Minibinder edits against a MaoC-like domain

The target is a MaoC-like domain-containing protein from Solirubrobacterales.

Target sequence: MTTGWRAFPEVTHVIGRTEIDRYAELSGDYNPLHMDPEYAEATSFGSVIAHGPIGLQTLFEAVSTWMGGDGVPAGVRIDVIYRGPVRIGDAVTCRAEDVSDHAGDLVVQARCTNQDGGEVLQGLVVVPRHLAPRAD

Starting binder: MFSKFLEVHFEALEIFKEYIKESGSYDFPVDADILDDEKKLNKFQLKVLKKLQKLFSENGMGDEPLKFFFKELKKIVEYNKR

Computed backbone of the complex, before any changes:
């Protein structure tokens, strides 16, 4: 039973070119799949896609917000499965599909989707009992 | 503006970029187990690890965001090996 716990938030980020350019500059990852529209159009993706961490931000911000806004504290586990690409202009939304109580540890099955209902990633978030965010 | 997750991630990339600039090498052990076995690091690499740990801790980021940063860093390191 999850009665008494803070509801997992719904968080949306709109992904822009600035995130891709900044990531490339800092990481040195100038793979044309991320950088070159003509190259990317020829791939099975059909357009430029974002570097992985850019899509992941939405899950982590949802968890951070859920935990009180100060980040993801030590002891929280997050397992991620990438399901699909993130494109420039996508609105990526993270929401909980399920929240369950396992001996007081909270387990959230989170899903991030784009504006077309396309799946971006799944996250399994496990919060130990002593860190679990209470409803206010 | 960037999310807090991305801002920290970008700052961590800046720290690693300075490591490359100063060392001339992409030789950095980036496995998740590095957090448990600092003996694998030379003094320079250990200094970088401590800066990263401090950055994530100061921003309320526990082990999971740092581990994900190392997973991405591994891709960068492997891409740049010849």
């Amino acid at each position: 039973m999850t009665t008494g716990w803070r509801a997992f938030p719904e968080v949306t980020h709109v992904i822009g070119r600035t995130e891709i350019d900044r990531y490339a500059e800092l990481s040195g990852d100038y793979n044309p799949l991320h950088m070159d529209p003509e190259y990317a159009e020829a791939t099975s993706f059909g357009s430029v896609i974002a570097h992985g961490p850019i899509g992941l931000q939405t899950l982590f911000e949802a968890v951070s917000t859920w935990m009180g806004g100060d980040g993801v504290p030590a002891g929280v586990r997050i397992d991620v499965i990438y399901r699909g690409p993130v494109r420039i202009g996508d609105a990526v939304t993270c929401r909980a599909e399920d929240v369950s109580d396992h001996a007081g540890d909270l387990v959230v099955q989170a899903r991030c989707t784009n504006q077309d209902g396309g799946e971006v990633l799944q996250g399994l978030v496990v919060v130990p009992r002593h860190l679990a965010p209470r409803a206010d | 503006m960037f999310s807090k997750f991305l801002e920290v991630h970008f700052e961590a990339l800046e720290i690693f970029k300075e490591y490359i600039k100063e060392s001339g090498s992409y030789d950095f052990p980036v496995d998740a187990d590095i957090l448990d076995d600092e003996k694998k690091l030379n003094k320079f690499q250990l200094k970088v690890l401590k800066k990263l740990q401090k950055l994530f801790s100061e921003n309320g980021m526990g082990d999971e965001p740092l581990k994900f940063f190392f997973k991405e860093l591994k891709k960068i390191v492997e891409y740049n090996k010849r």

The structures and binding effects described here, however plausible, are computed predictions and have not been measured.

Judged against the starting binder, the first working design, Glu64→Gly with Pro65→Leu confers diminished predicted binding. Both sit at the start of binder helix 4. Glycine gives up the glutamate's contact with target Arg77, and leucine keeps the proline's contact with target Phe60 but loses Val72. Either loss could outweigh the contact that binder Tyr79 gains with target Asn31.

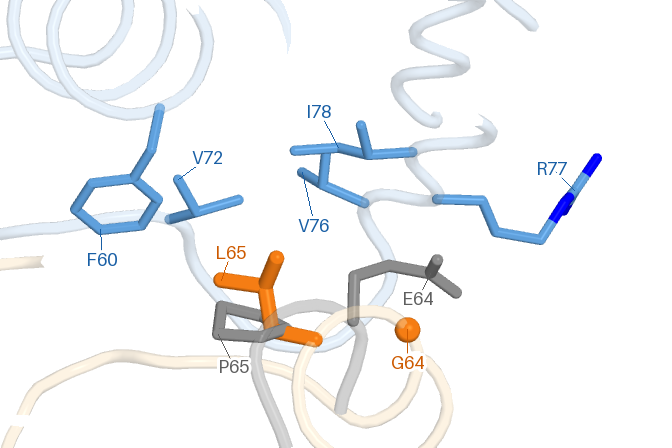
Glu64→Gly and Pro65→Leu near target Phe60, Val72 and Arg77, with old side chains gray, new ones orange and target residues blue. Dashes in these pictures mark polar contacts in a single prediction; some don't hold up in repeat predictions, and the text doesn't count them.

A quick pass on Phe10→Val suggests that it hurts predicted binding. The phenylalanine, in binder helix 1, lies across target Arg22, Tyr23 and Leu26, while valine reaches only Leu26. Binder Lys4 and Phe5 also lose their backbone hydrogen bonds to target Glu61. Valine is probably too short to cover this patch.

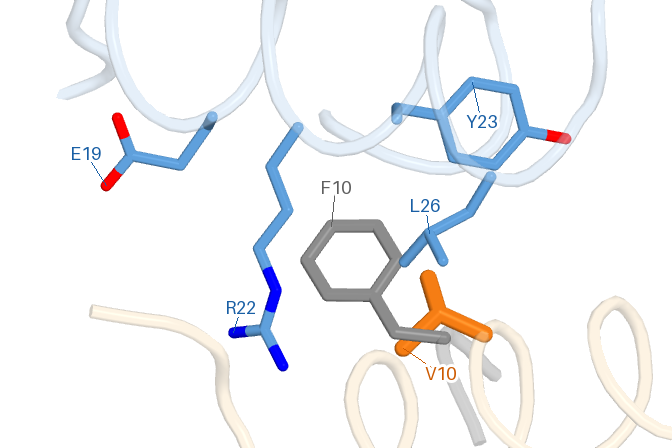
Phe10→Val beside target Arg22, Tyr23 and Leu26.

Scoring of Leu6→His with Phe68→Leu places the candidate far below the working design in predicted binding. Binder Leu6 originally rests against target Glu19 and Gln57, and Phe68 against the hydrophobic group of target Leu56, Phe60, Ile78 and Val80. The new complex cannot be modelled reliably. Disturbing helices 1 and 4 together may be too much, but neither edit can be singled out.

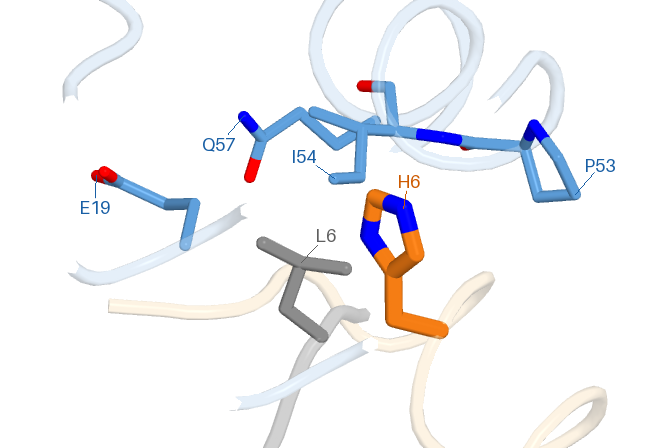
Leu6→His near target Glu19, Ile54 and Gln57.

Here Phe10→Trp is examined with Ile76→Pro, and predicted binding is greatly diminished. The edits enlarge the ring that covers target Arg22, Tyr23 and Leu26 and replace the isoleucine touching target Ser27. No trustworthy bound arrangement emerges. Proline lacks the backbone NH a helix needs and could disrupt binder helix 4, so this says little about tryptophan alone.

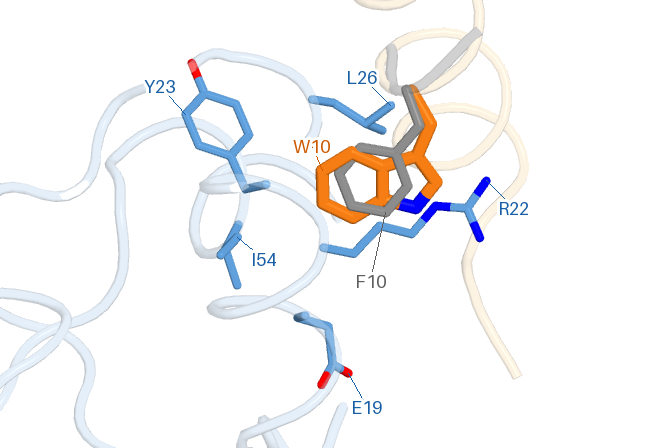
Phe10→Trp beside target Arg22, Tyr23 and Leu26.

With Leu13→Val and Asn59→Ala, predicted affinity is diminished versus the working design. Binder Leu13 spans target Tyr23, Leu26 and Ser27, whereas valine retains only Ser27. Position 59, in binder helix 3, only grazes target Asp70 before and after, and loses a faint contact with Gly71. The shorter reach at 13 is the likelier cause, though it is not tested alone.

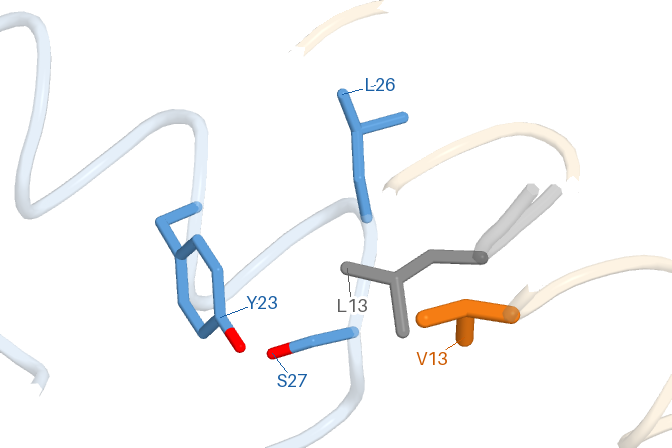
Leu13→Val next to target Tyr23, Leu26 and Ser27.

Relative to the working design, Asn59→Leu with Glu64→Leu confers weaker predicted binding. Binder Leu59 makes no lasting contact, and Leu64 meets target Ile78 in place of Arg77. Target Val72 also loses its backbone hydrogen bond with binder Gly62 and its contact with Pro65. The extra hydrophobic surface apparently does not compensate for loosening this stretch.

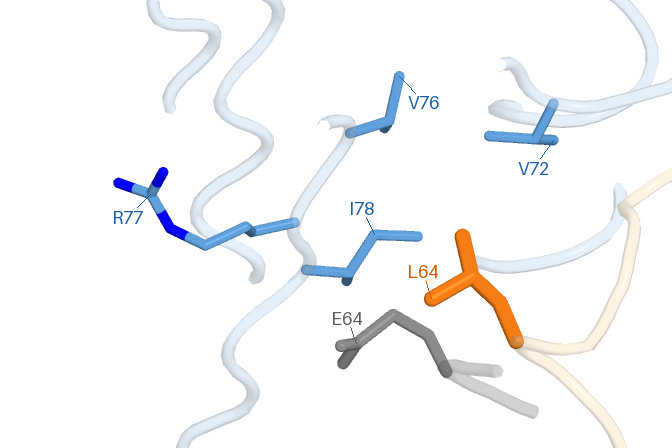
Glu64→Leu near target Val72, Arg77 and Ile78.

On a quick pass, Phe5→Ile with Phe68→Trp seems to hurt modelled binding. Binder Ile5 touches target Phe60 and Glu61, but loses the phenylalanine's contacts with Leu56 and Gln57 and its backbone hydrogen bond to Glu61. Binder Trp68 stays on target Leu56, Phe60 and Val80, adds Asp79 and hydrogen bonds to the Ile78 backbone. Since the tryptophan remains well engaged, suspicion falls more on position 5, although crowding at 68 is possible.

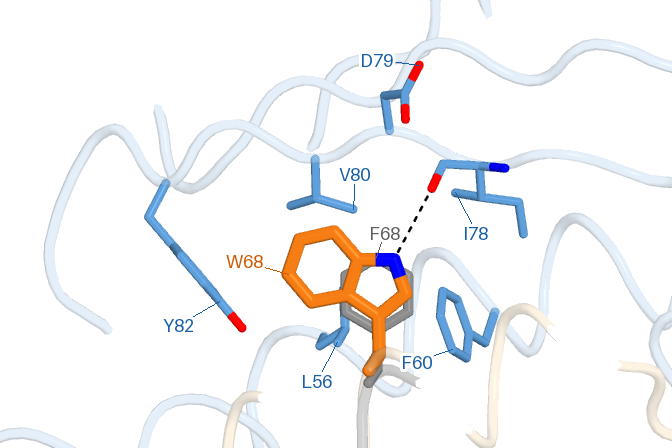
Phe68→Trp among target Leu56, Phe60, Ile78, Asp79 and Val80.

Scoring of Asp63→Glu puts its predicted binding about level with the working design. The aspartate, in binder helix 4, has no persistent target partner, and the longer glutamate just brushes target Ala74 and Gly75. The same charge with a little more reach seems to add nothing useful. The starting binder remains the working design.

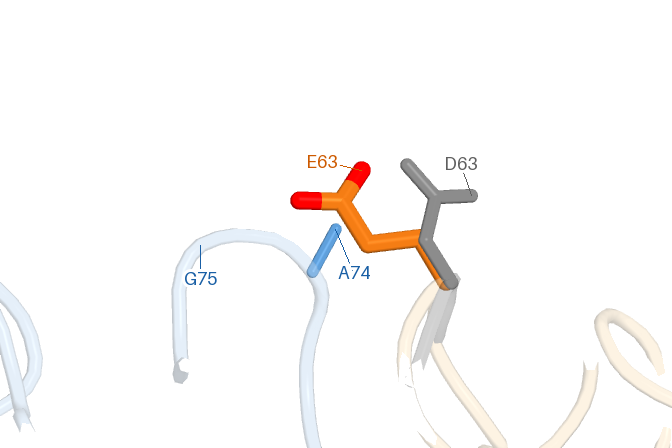
Asp63→Glu near target Ala74 and Gly75.

The next candidate carries Gly62→Tyr, and predicted binding is enhanced by it. This binder loop position keeps its backbone hydrogen bond with target Val72, and the new ring lies against Pro73 and Ala74. Neighbouring binder Asp63 now touches target Ala74 and hydrogen bonds to the Gly75 backbone. The gain plausibly comes from seating the binder more closely on this target loop. The edit joins the working design.

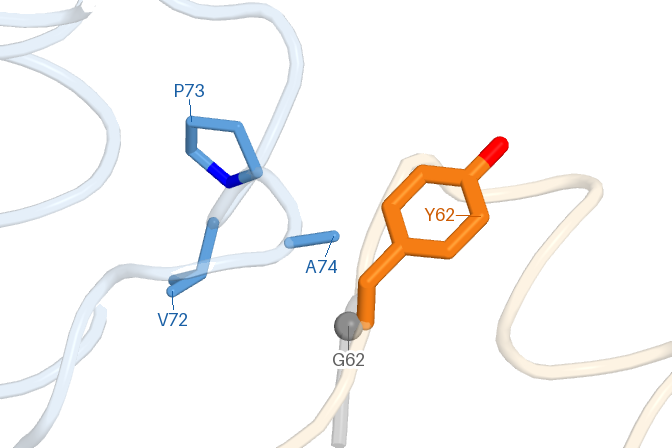
Gly62→Tyr beside target Val72, Pro73 and Ala74.

With Asp63→Glu in this new background, predicted affinity is about the same as the working design's. Glutamate reproduces the aspartate's contact with target Ala74 and hydrogen bond to the Gly75 backbone, so either acid appears to serve. Binder Tyr62 loses its contacts with target Val72, Pro73 and Ala74 at no evident cost, which cautions against crediting its benefit to those contacts alone. Asp63 stays.

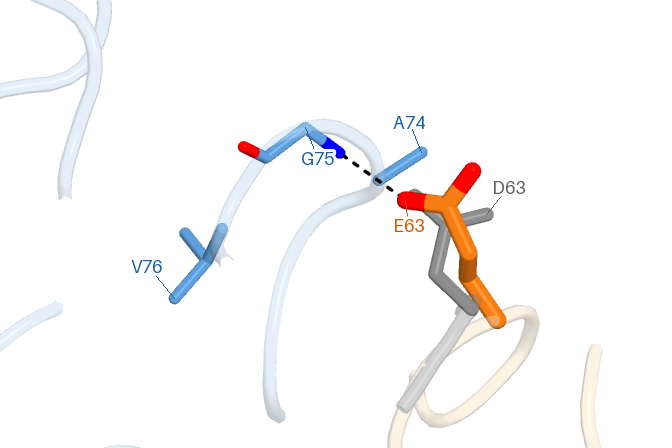
Asp63→Glu beside target Ala74, Gly75 and Val76.

Judged against the working design, Leu13→Gln with Glu72→Asn confers diminished predicted binding. Both new amides hydrogen bond to target Tyr23, and binder Asn72 keeps the glutamate's contact with target Pro53. However, binder Gln13 no longer touches target Leu26, and the salt bridge from binder Glu14 to target Arg22 disappears. As with valine at 13, lost nonpolar coverage may be the problem, and the added hydrogen bonds do not rescue the pair.

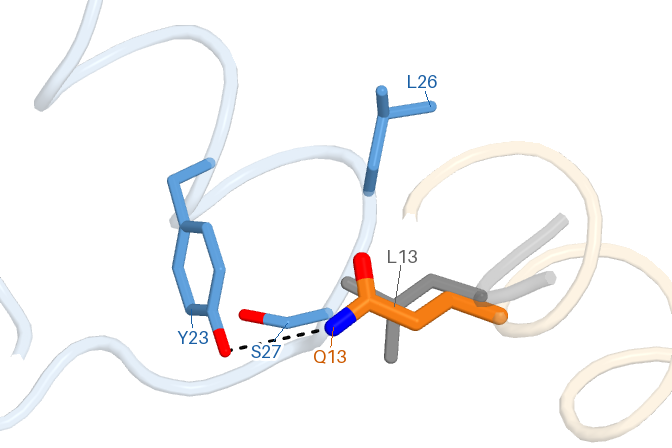
Leu13→Gln next to target Tyr23, Leu26 and Ser27.

A quick pass on Ile76→Val with Asn80→His suggests a gain in predicted binding. Valine keeps the isoleucine's contact with target Ser27 and adds Tyr23. Where binder Asn80 had no stable partner, histidine hydrogen bonds to the backbone of target Ser27 and rests on Gly28. Binder Glu72 also gains a contact with target Gly52 and a hydrogen bond to Tyr82. The far end of helix 4 seems to fit more closely, though the credit cannot be divided. Both edits are carried forward.

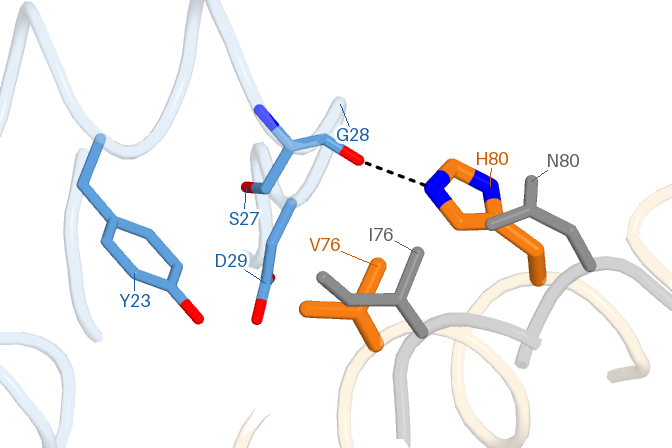
Ile76→Val and Asn80→His near target Tyr23, Ser27 and Gly28.

Scoring of Phe5→Ile with Leu6→Ser places predicted binding far below that of the working design. Binder Ile5 again loses target Leu56, Gln57 and the backbone hydrogen bond to Glu61. Binder Ser6 hydrogen bonds to target Gln57, but gives up the leucine's contacts with Glu19 and Ile54. The salt bridge to target Arg22 moves from binder Glu14 to Glu7. Shrinking adjacent hydrophobic side chains probably leaves the start of helix 1 poorly anchored.

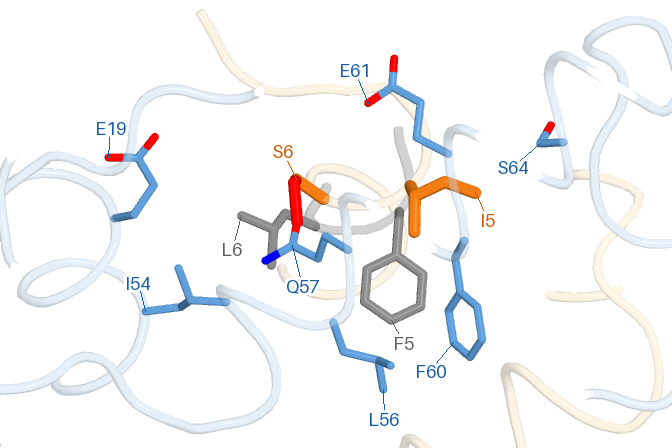
Phe5→Ile and Leu6→Ser near target Glu19, Ile54, Leu56, Gln57, Phe60 and Glu61.

Here Phe2→Tyr is examined, and predicted binding is essentially unaffected. In the binder's N-terminal loop, phenylalanine touches target Thr18, Glu19 and Arg22, while tyrosine keeps only Glu19. Binder Ser3 gains a backbone hydrogen bond to target Gln57. Either this offsets the loss or the ring's other contacts matter little. The edit is not kept.

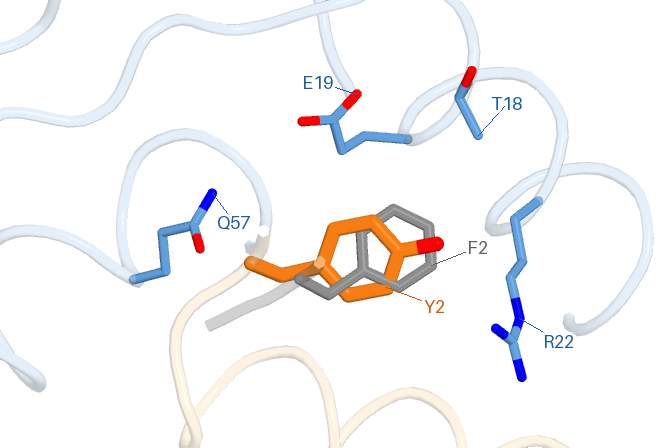
Phe2→Tyr near target Thr18, Glu19 and Arg22.

With Ile20→Ala and Phe68→Met, predicted affinity is improved over the working design. Binder position 20, in helix 1, stays clear of the target with either residue. Met68 keeps the phenylalanine's contacts with target Leu56, Phe60 and Val80 but drops Ile78, and binder Tyr62 loses its hold on target Val72 and Pro73. The contacts do not explain the gain. Flexible methionine may suit the hydrophobic patch, or alanine may help the binder's own fold. Both enter the working design.

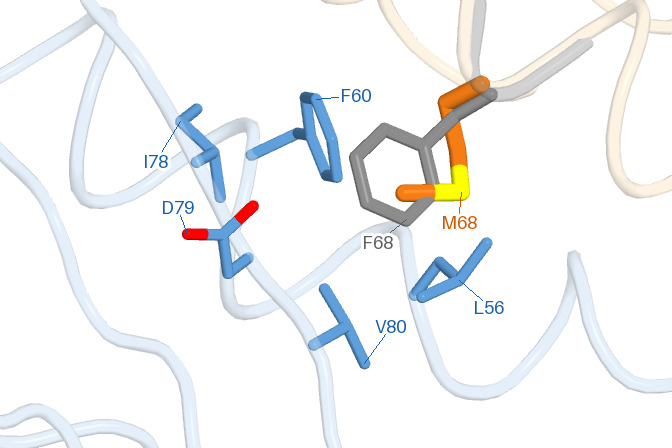
Phe68→Met among target Leu56, Phe60, Ile78 and Val80.

Against the working design, His9→Val with Arg82→Gln confers no real change in predicted binding. Binder position 9 trades a contact with target Pro53 for one with Tyr23, and the binder's last residue remains uninvolved. Exchanging one nonpolar contact for another may explain the tolerance. Neither edit is adopted.

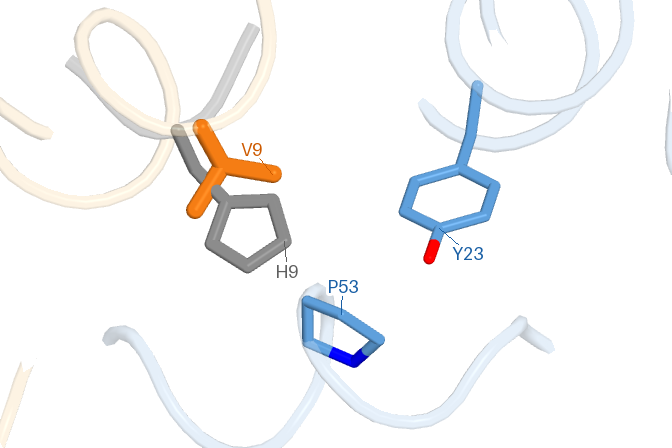
His9→Val beside target Tyr23 and Pro53.

On a quick pass, Met1→Ser with Phe2→Tyr seems neutral for modelled binding. The binder's first residue does not engage the target in either form, and tyrosine again keeps target Glu19 while losing Thr18 and Arg22. The binder's N-terminal tip appears forgiving, and the working design is unchanged.

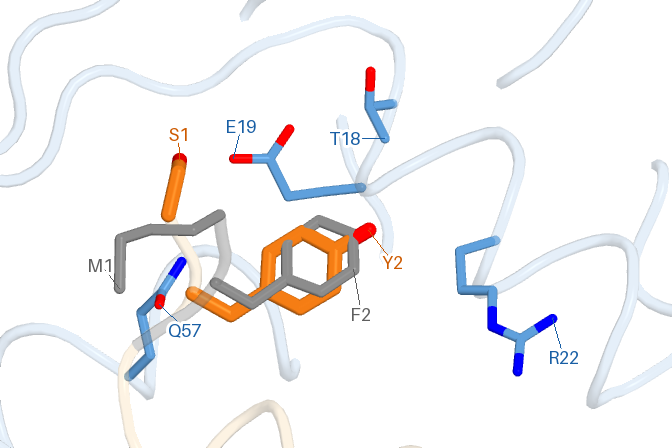
Met1→Ser and Phe2→Tyr near target Thr18, Glu19 and Arg22.

Scoring of Phe2→Tyr with Asp63→Glu leaves predicted binding roughly level with the working design. Binder Tyr2 once more touches only target Glu19, and Glu63 preserves the aspartate's interactions with target Ala74 and Gly75. These conservative edits are each neutral alone and show no benefit together, so neither is kept.

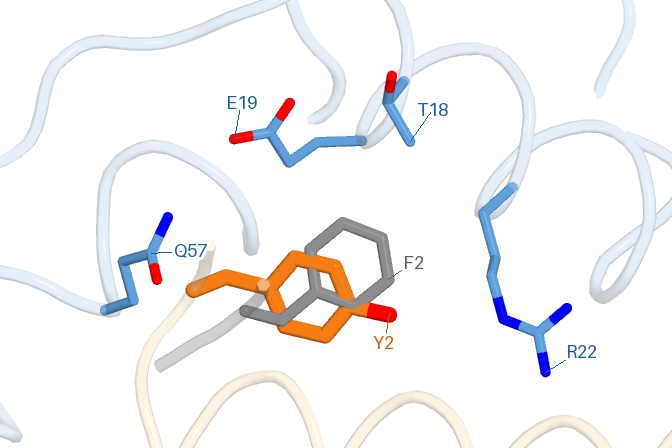
Phe2→Tyr near target Thr18, Glu19, Arg22 and Gln57.

Here Ala32→Lys is examined, and predicted binding is practically unaffected. The position lies in binder helix 2, away from the interface, so the added positive charge presumably has no target partner within reach. Ala32 stays.

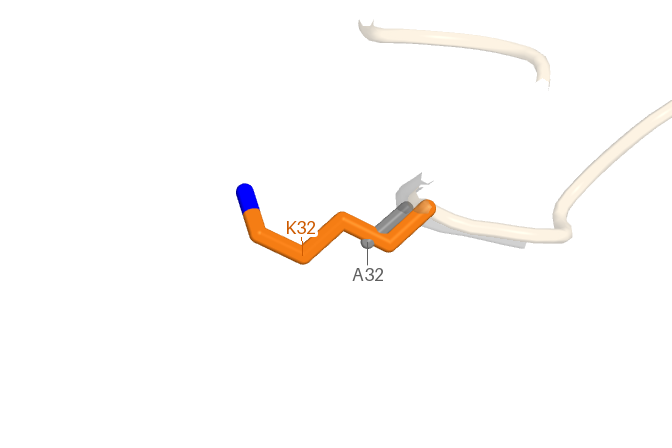
Ala32→Lys, with no target residue close enough to be drawn.

The best design overall carries Ile20→Ala, Gly62→Tyr, Phe68→Met, Ile76→Val and Asn80→His. It is predicted to bind far better than the starting binder, and its interface is modelled with confidence.

Final binder: MFSKFLEVHFEALEIFKEYAKESGSYDFPVDADILDDEKKLNKFQLKVLKKLQKLFSENGMYDEPLKMFFKELKKVVEYHKR

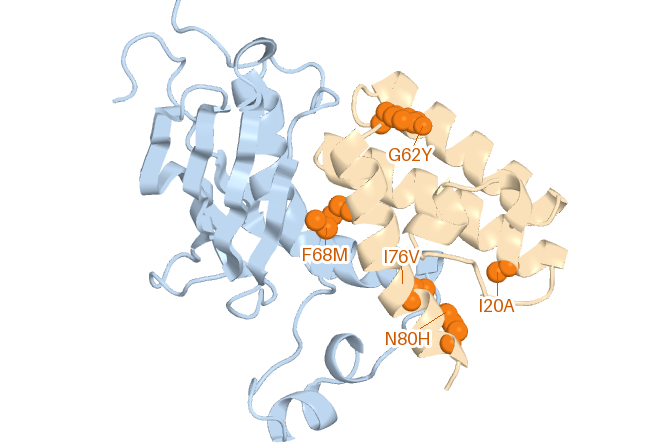
The whole final complex, with the target pale blue, the binder pale orange and the side chains that differ from the start as orange spheres.

The predictions favor a binder that holds this target with helices 1 and 4. Helix 1 does best with sizeable hydrophobic side chains: Phe5 against target Leu56, Gln57 and Phe60, Leu6 against target Gln57, and Phe10 and Leu13 over target Tyr23 and Leu26. Binder Glu14 adds a salt bridge to target Arg22. Candidates with smaller or more polar residues at 5, 6, 10 or 13 all fare worse, although only Phe10→Val is tested alone.

Just before helix 4, the predictions favor tyrosine over glycine at binder position 62, followed by either acid at 63 to meet the backbone of target Gly75. Binder Glu64 and Pro65 are best left facing target Arg77 and Val72, respectively. The favored combination continues with methionine at 68 on target Leu56, Phe60 and Val80, Glu72 bonded to target Tyr82, a compact valine at 76 against target Tyr23 and Ser27, and histidine at 80 bonded to the target Ser27 backbone. Met68 is tested only alongside Ala20, and Val76 and His80 only as a pair.

Binder positions 1, 2, 9, 32 and 82 tolerate the replacements tried, with no predicted gain. The models argue against proline within the body of helix 4, and against trading hydrophobic coverage on helix 1 for new hydrogen bonds.